# Recognition of ribosome hibernation promoting factor by a nanobody

A glutamate projects from a β-strand of ribosome hibernation promoting factor, its charge set among isoleucines and a tyrosine. It marks the site that a nanobody (VHH) addresses on this Planctomycetota protein. All structures and binding outcomes described here come from computation rather than measurement.

Target sequence: MNSPMKINTIARHVELTQTIEEYVMKKAERLPRYFDRIESIEIIIDKSHHDFEIEVISYIEHGDPIVARSESQDMYACIDQCMDRAVRQLSDHKSRLQDRKHNTGS

Starting nanobody: QVQLVESGGGLVQAGGSLRLSCAASGITLRRFLLAWYRQDPGKQRALVARIINPDDSEYDDSVKGRFTISRDNAKNTVHLQMNSLKPEDTAVYYCNAWRGVYGLDYWGQGTQVTVSS

Predicted structure:
């Protein structure tokens, strides 16, 4: 069975355990529930000084990539905050597309 | 055939300004993560500026407040406005269009920026 959507995780200045990679994947796989026209998802996890910085990039079929960012000293909190933000951004994007069906042009 | 073409580089005195442009063909830039990098002789390319969202961009600390990255979707271009230039800003500047999940990493040929005192 083929994977219909690619999800990729990149680590910078930090090594990810299999447990963290699986946690990130599990969270990311739920994102299409909030907007179903995601082509692919890329997650970038970085560390600077005492903080983790996470980006969740949702590549949209017909639009700009949607990028959620979060920063925390706690890796799991950082992941959760970033995924919650991505969910909100995807839900808002879906709502805006529904509004555009009433406003032709642009 | 994908092509990124930088322009706008040159020689300028310290304190001056330059506006770099990168025009793309073969791809639609709005679908990519867009950045400007610089390269010093004998070193690897380093991030200067990156567009995150329409109202959010990331900058190297040495250029914050002086440089601005922007995008024009209608013209399929990305720009770097470089103000208050310093001699240490001298480098070759490259535009980059990236979609890592698809293995897409496109680079222009680079444009030289030289800042004299």
């Amino acid at each position: 069975m083929n994977s219909p959507m690619k999800i990729n995780t990149i680590a910078r200045h930090v090594e990810l355990t299999q447990t963290i990679e699986e946690y990130v994947m599990k969270k990311a796989e739920r994102l299409p529930r909030y907007f179903d026209r995601i082509e692919s998802i890329e997650i970038i996890i970085d560390k600077s000084h005492h903080d983790f910085e996470i980006e969740v990039i949702s590549y949209i079929e017909h639009g700009d990539p949607i990028v959620a960012r979060s920063e925390s000293q706690d890796m799991y909190a950082c992941i959760d905050q970033c995924m919650d933000r991505a969910v909100r951004q995807l839900s808002d994007h879906k709502s805006r597309l529904q509004d555009r069906k009433h406003n032709t042009g642009s | 055939q994908v092509q990124l073409v930088e322009s706008g580089g040159g020689l300028v005195q310290a304190g001056g300004s330059l506006r770099l442009s990168c025009a793309a063909s073969g791809i639609t830039l709005r679908r990519f993560l867009l950045a400007w990098y610089r390269q010093d002789p004998g070193k690897q390319r380093a991030l200067v500026a990156r567009i995150i969202n329409p109202d959010d961009s990331e900058y190297d600390d040495s250029v914050k407040g002086r440089f601005t990255i922007s995008r024009d979707n209608a013209k399929n271009t990305v720009h770097l406005q470089m103000n208050s230039l310093k001699p240490e800003d001298t480098a070759v500047y490259y535009c980059n269009a990236w979609r890592g999940v698809y293995g897409l990493d496109y680079w222009g040929q680079g444009t030289q920026v030289t800042v004299s005192s």

Numbering runs sequentially along each chain and follows no antibody scheme. In the starting model, the binder's CDR3 loop covers that glutamate, Glu42, and reaches target Glu39 and Tyr59. CDR1 lies beside the target loop containing Asp64, while CDR2 meets target Glu55, Val67 and Arg69. Every mutation is made in the binder, and each variant is compared with the template, the best design so far.

## Arg30→Asn, Trp98→Tyr and Asp105→Asn

Predicted binding is essentially unchanged, so the starting design remains the template. Asn30 gives up the salt bridge to target Asp64. Tyr98 trades tryptophan's packing against target Ile10 and Ile44 for a hydrogen bond to Glu42, and position 105 makes no lasting contact in either form. Gains and losses may cancel.

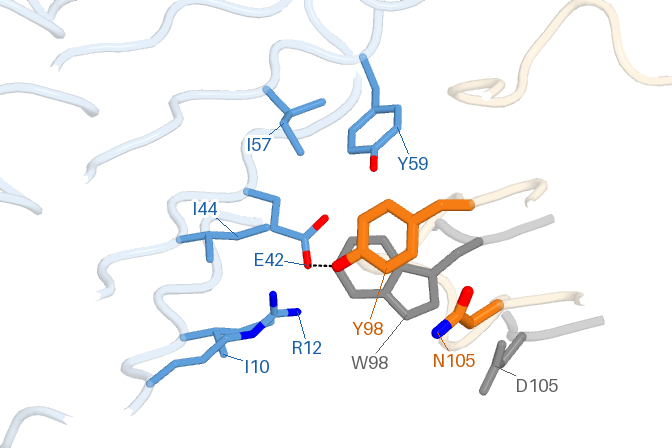
Trp98→Tyr and Asp105→Asn with target Ile10, Glu42 and Ile44, showing old side chains in gray, new ones in orange and target residues in blue. Throughout, dashed lines are the polar contacts of just the one model drawn; the text goes by what most predictions agree on, which may be fewer bonds.

## Arg30→His, Phe32→Ala and Tyr102→Pro

This variant is expected to be a much weaker binder and is set aside. In the template, Arg30 pairs with target Asp64, Tyr102 hydrogen-bonds to target Glu39 and Ser40, and Phe32 grazes target Pro65. The variant cannot be placed reliably, so its contacts are unknown.

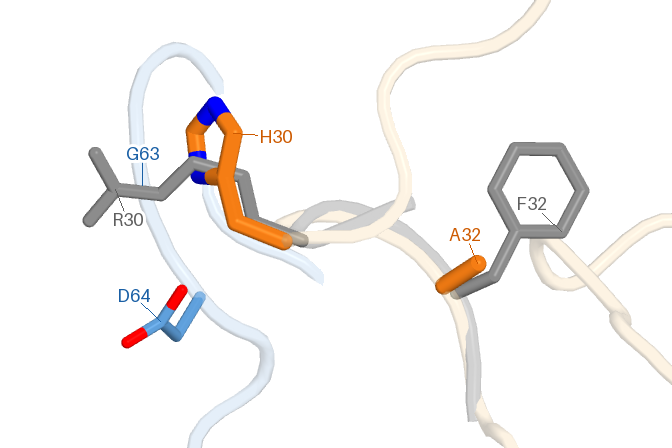
Arg30→His and Phe32→Ala overlaid on the template's pose, with target Gly63 and Asp64.

## Arg31→Gly, Arg99→Leu and Gly100→Arg

Together these mutations are predicted to impair binding severely, and no dependable complex emerges. They remove the arginines that pair with target Glu39, a plausible cost that cannot be separated from the replacement of Gly100.

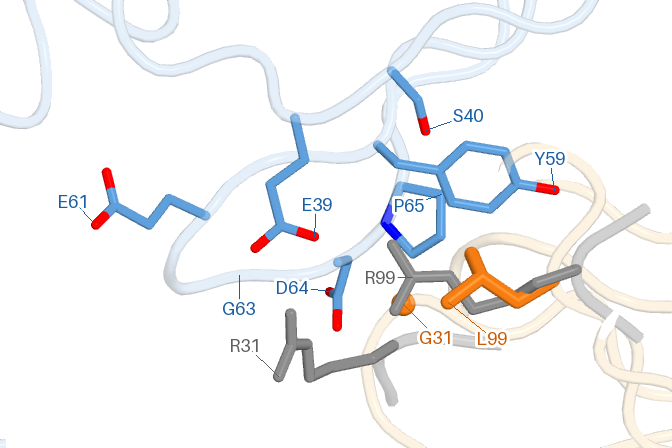
Arg31→Gly and Arg99→Leu overlaid on the template's pose, with target Glu39 and Tyr59.

## Gly100→His

This mutation alone makes the modelled interaction far weaker, leaving the binding geometry uncertain. The template's Gly100 hydrogen-bonds to target Glu42 through its backbone. A side chain here probably crowds that approach or disfavors a conformation available to glycine.

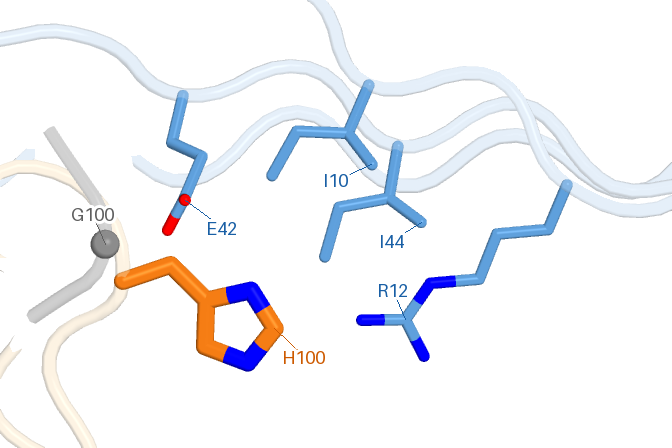
Gly100→His with target Ile10, Arg12, Glu42 and Ile44.

## Leu33→Gly, Gly100→Ser and Tyr102→Thr

Much weaker binding is predicted, with no well-defined arrangement. The variant removes the leucine that rests on target Ile57 and Pro65 and the tyrosine that reaches target Glu39 and Ser40. Even serine may be too large at position 100, though the accompanying mutations leave that unproven.

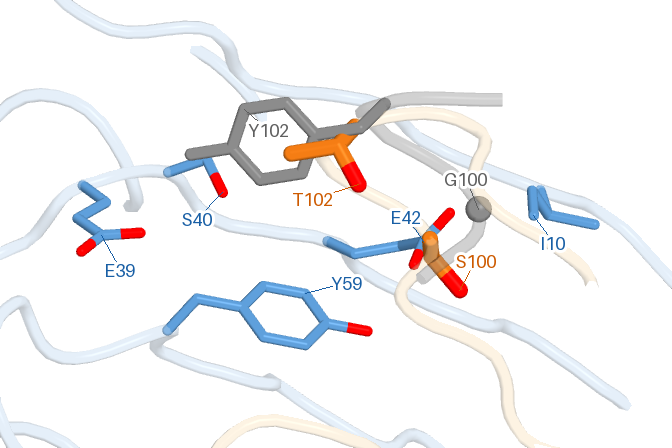
Gly100→Ser and Tyr102→Thr overlaid on the template's pose, with target Glu39, Ser40 and Glu42.

## Phe32→Ala, Arg99→Phe and Gly100→Leu

The modelled interface deteriorates sharply, and the binder's position becomes unclear. Phenylalanine cannot reproduce the salt bridge from Arg99 to target Glu39, and leucine adds bulk where glycine approaches target Glu42. Either could contribute, as could losing the ring at position 32.

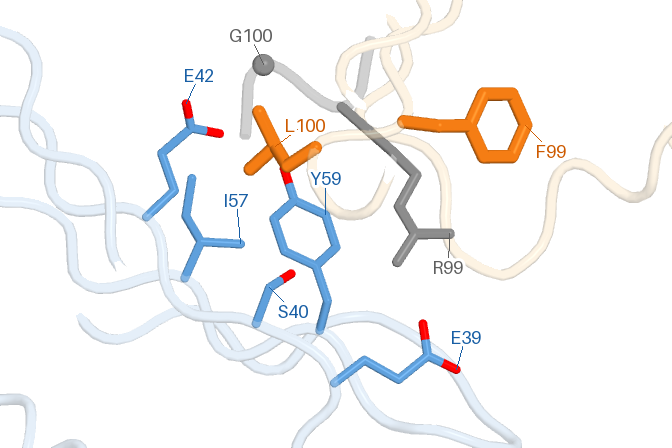
Gly100→Leu and Arg99→Phe overlaid on the template's pose, with target Glu39, Glu42 and Tyr59.

## Arg99→His, Val101→Pro and Tyr102→Ser

This variant is predicted to bind more weakly. His99 still lies against target Tyr59 but forms no salt bridge with Glu39. Pro101, lacking an amide hydrogen, loses the backbone hydrogen bond to target Glu42, along with packing against Lys6 and Asn8. Ser102 has no steady partner.

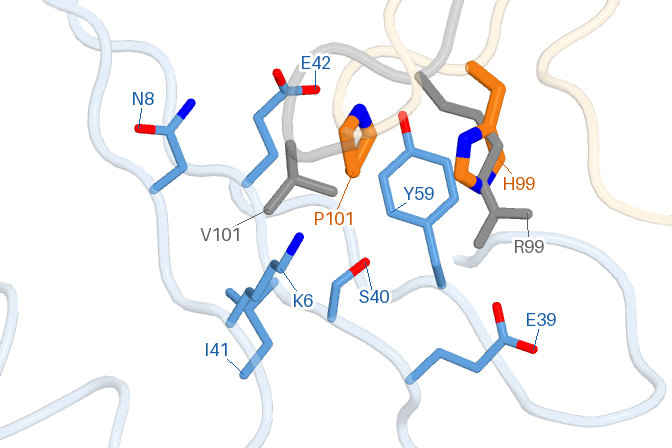
Val101→Pro and Arg99→His with target Lys6, Glu39, Glu42 and Tyr59.

## Arg50→Tyr, Asn53→Gln and Arg99→Asn

A far weaker binder is expected, and no trustworthy placement is found. Neutral residues replace the arginines that pair with target Glu55 and Glu39, while glutamine lengthens a side chain that bonds to the backbone of target Val67. Lost charge complementarity is a likely contributor.

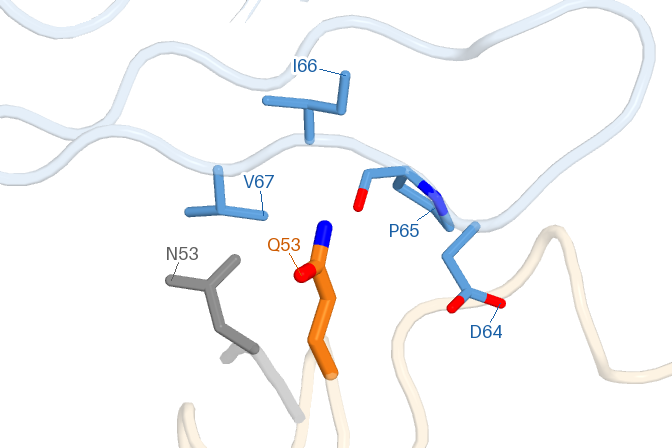
Asn53→Gln overlaid on the template's pose, with target Asp64 through Val67.

## Arg30→Phe

The mutation is predicted to impair binding greatly, so the starting design is still the template. The arginine that pairs with target Asp64 is gone, and the new geometry is unresolved. Since the earlier Asn30 variant tolerates losing that salt bridge, a bulky ring may simply suit this polar loop poorly.

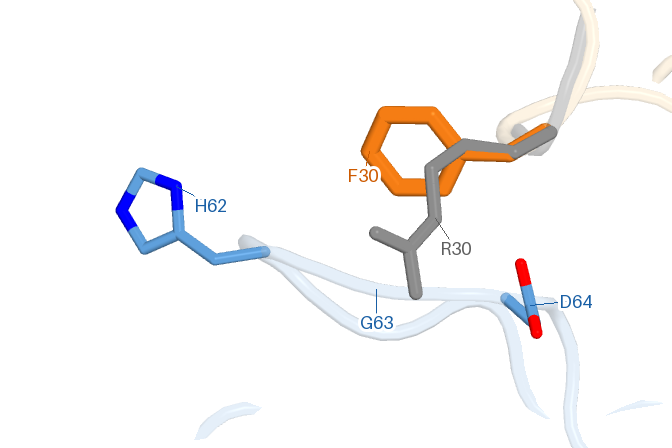
Arg30→Phe overlaid on the template's pose, with target His62, Gly63 and Asp64.

## Arg30→Asn, Leu34→Thr and Trp98→Tyr

The modelled interface improves, and this variant becomes the template. Tyr98 again hydrogen-bonds to target Glu42, while Asn30 only brushes the Asp64 loop. Binder Leu33 gains packing against target Val67. Position 34 has no steady target contact, but comparison with the first variant, which carries Asn105 instead of Thr34, suggests that threonine may help by repositioning its neighbors.

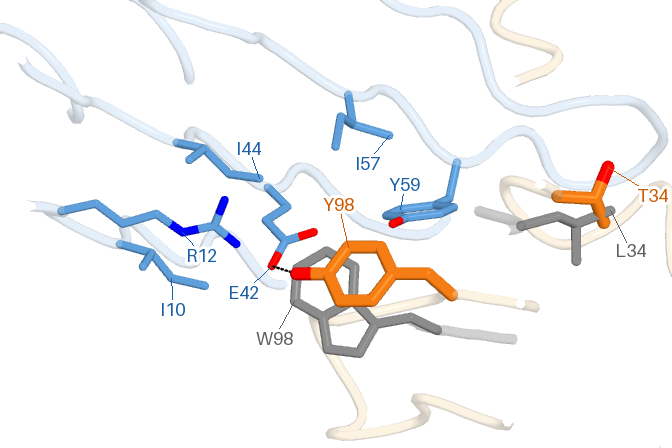
Trp98→Tyr and Leu34→Thr with target Ile10, Glu42 and Ile44.

## Arg31→Lys, Asn53→Ser and Asp105→Asn

Tighter binding is predicted, and all three mutations enter the template. Lys31 preserves the salt bridge to target Glu39. Ser53 exchanges asparagine's hydrogen bond to target Val67 for a backbone bond with Pro65 and packing against Ile66. Binder Ile51 now meets target Asp64, and binder Pro54 meets target Ile60 and Gly63. Asn105 remains unengaged.

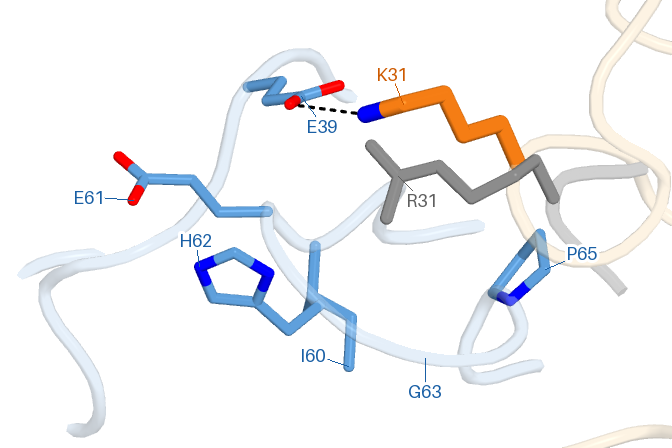
Arg31→Lys with target Glu39, Ile60 and Glu61.

## Lys31→Arg

Restoring arginine makes the modelled interaction weaker, so lysine stays. Arg31 keeps the salt bridge to target Glu39 and adds hydrogen bonds to the backbone of Ile60 and Glu61, while binder Pro54 loses contact with Ile60. That packing may matter more than the added bonds.

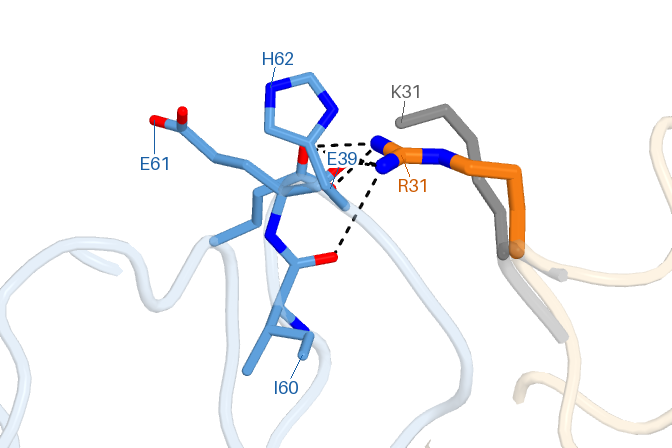
Lys31→Arg with target Glu39, Ile60 and Glu61.

## Arg50→Phe, Ile51→Lys and Arg99→Ile

This combination is predicted to bind much more weakly. Phe50 rests on target Val67 and Arg69, Lys51 stays against target Asp64, and Ile99 still touches target Tyr59. The salt bridges to target Glu55 and Glu39 disappear, however, suggesting that packing cannot replace them.

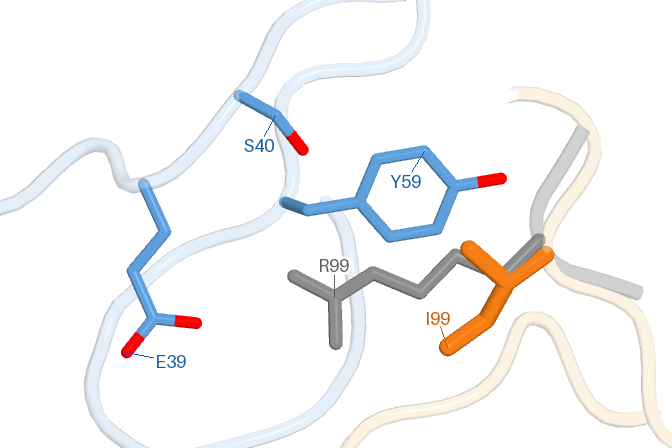
Arg99→Ile with target Glu39, Ser40 and Tyr59.

## Leu33→Thr, Asp55→Trp and Arg99→Gly

The modelled interaction gets far weaker. The template's Asp55 forms salt bridges with Arg96 and Arg100 on the target helix. Tryptophan lies against them and hydrogen-bonds to target His93, but offers no countercharge. Gly99 loses the pairing with target Glu39, and Thr33 scarcely reaches target Val67, so the cost may be shared.

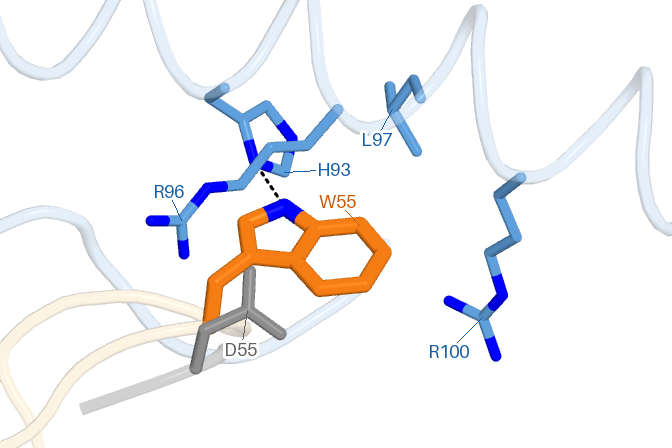
Asp55→Trp with target His93, Arg96 and Arg100.

## Tyr98→Asp, Val101→Leu and Tyr102→Trp

These mutations are expected to give a much weaker binder, for which no credible complex is obtained. Aspartate would bring negative charge toward target Glu42, where tyrosine provides a hydrogen bond. Leucine may also overfill valine's place among target Ser40, Glu42 and Tyr59.

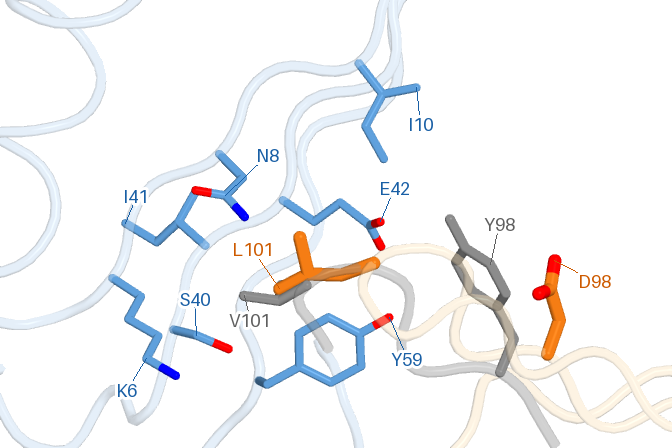
Val101→Leu and Tyr98→Asp overlaid on the template's pose, with target Ser40, Glu42 and Tyr59.

## Ser53→Asn

This reversion is predicted to impair binding severely, so serine is retained. Asn53 still touches target Ile66, but the backbone bond to Pro65 is lost, as is the recently gained packing of binder Ile51 and Pro54. The smaller serine probably lets CDR2 settle against the target loop.

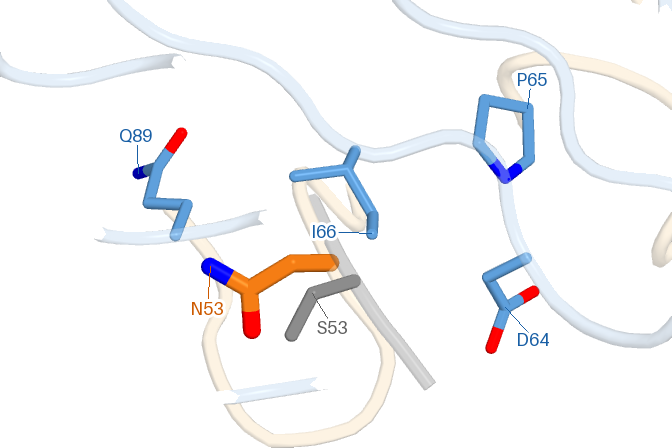
Ser53→Asn with target Asp64, Pro65 and Ile66.

## Leu33→Pro

The modelled interface deteriorates greatly, and the template stands. The binder shifts, with Pro33 meeting target Tyr59 in place of leucine's contact with Val67. Binder Ile52 and Ser53 lose their backbone bonds to target Val67 and Pro65. Proline may distort CDR1 enough to displace the neighboring CDR2.

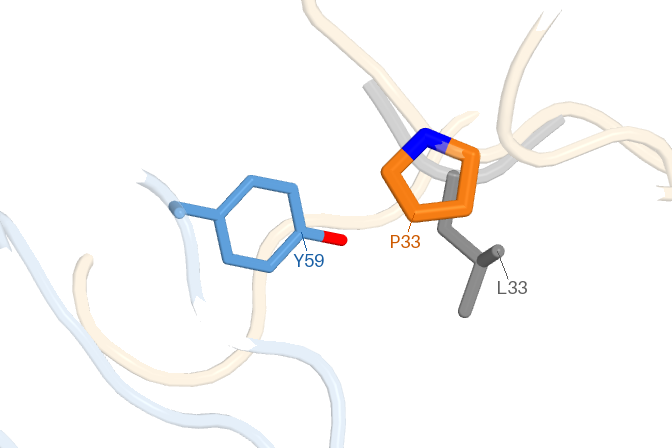
Leu33→Pro with target Tyr59, the old binder overlaid on the new pose.

## Tyr102→Asp

The variant is predicted to bind more tightly and becomes the template. Tyr102, which in the preceding template only grazes target Lys6, gives way to a carboxylate that forms a salt bridge with it, the likely source of the gain. Binder Asn30 also acquires a backbone bond with target Asp64, while the bond between binder Ser53 and target Pro65 lapses.

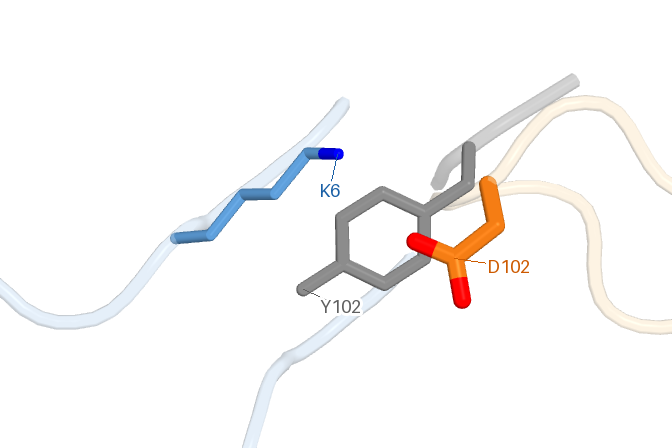
Tyr102→Asp with target Lys6.

## What the target wants from a binder

The best design carries Arg30→Asn, Arg31→Lys, Leu34→Thr, Asn53→Ser, Trp98→Tyr, Tyr102→Asp and Asp105→Asn. Its interface is modelled with confidence, and it is predicted to bind far more tightly than the starting nanobody.

Final sequence: QVQLVESGGGLVQAGGSLRLSCAASGITLNKFLTAWYRQDPGKQRALVARIISPDDSEYDDSVKGRFTISRDNAKNTVHLQMNSLKPEDTAVYYCNAYRGVDGLNYWGQGTQVTVSS

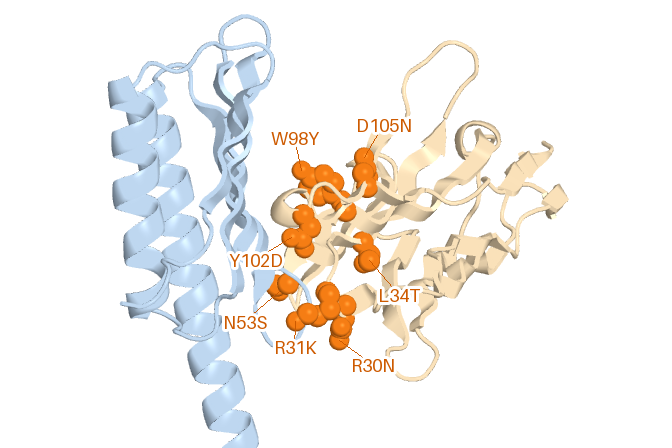
The final complex, with the target pale blue, the binder pale orange and side chains that differ from the start as orange spheres.

The predictions favor charges matched locally. Binder Lys31 and Arg99 pair with target Glu39, binder Arg50 with target Glu55, and framework Arg71 with target Asp64. The target's basic residues take acids, with binder Asp55 facing Arg96 and Arg100, and binder Asp102 facing Lys6. Among these binder positions, only 31 and 102 are tested individually.

The predictions also favor a close backbone fit. Around target Glu42, that means binder Gly100, flanked in the best design by a hydrogen-bonding Tyr98 and a compact Val101. Along target Gly63 to Val67, it means a small Ser53, with nonpolar packing from binder Leu33, Ile51, Ile52 and Pro54.

The models argue against a ring at binder position 30, proline at 33, a return to asparagine at 53 and, probably, any side chain at 100. Every variant lacking Arg99 is also predicted to bind more weakly, although each carries other mutations.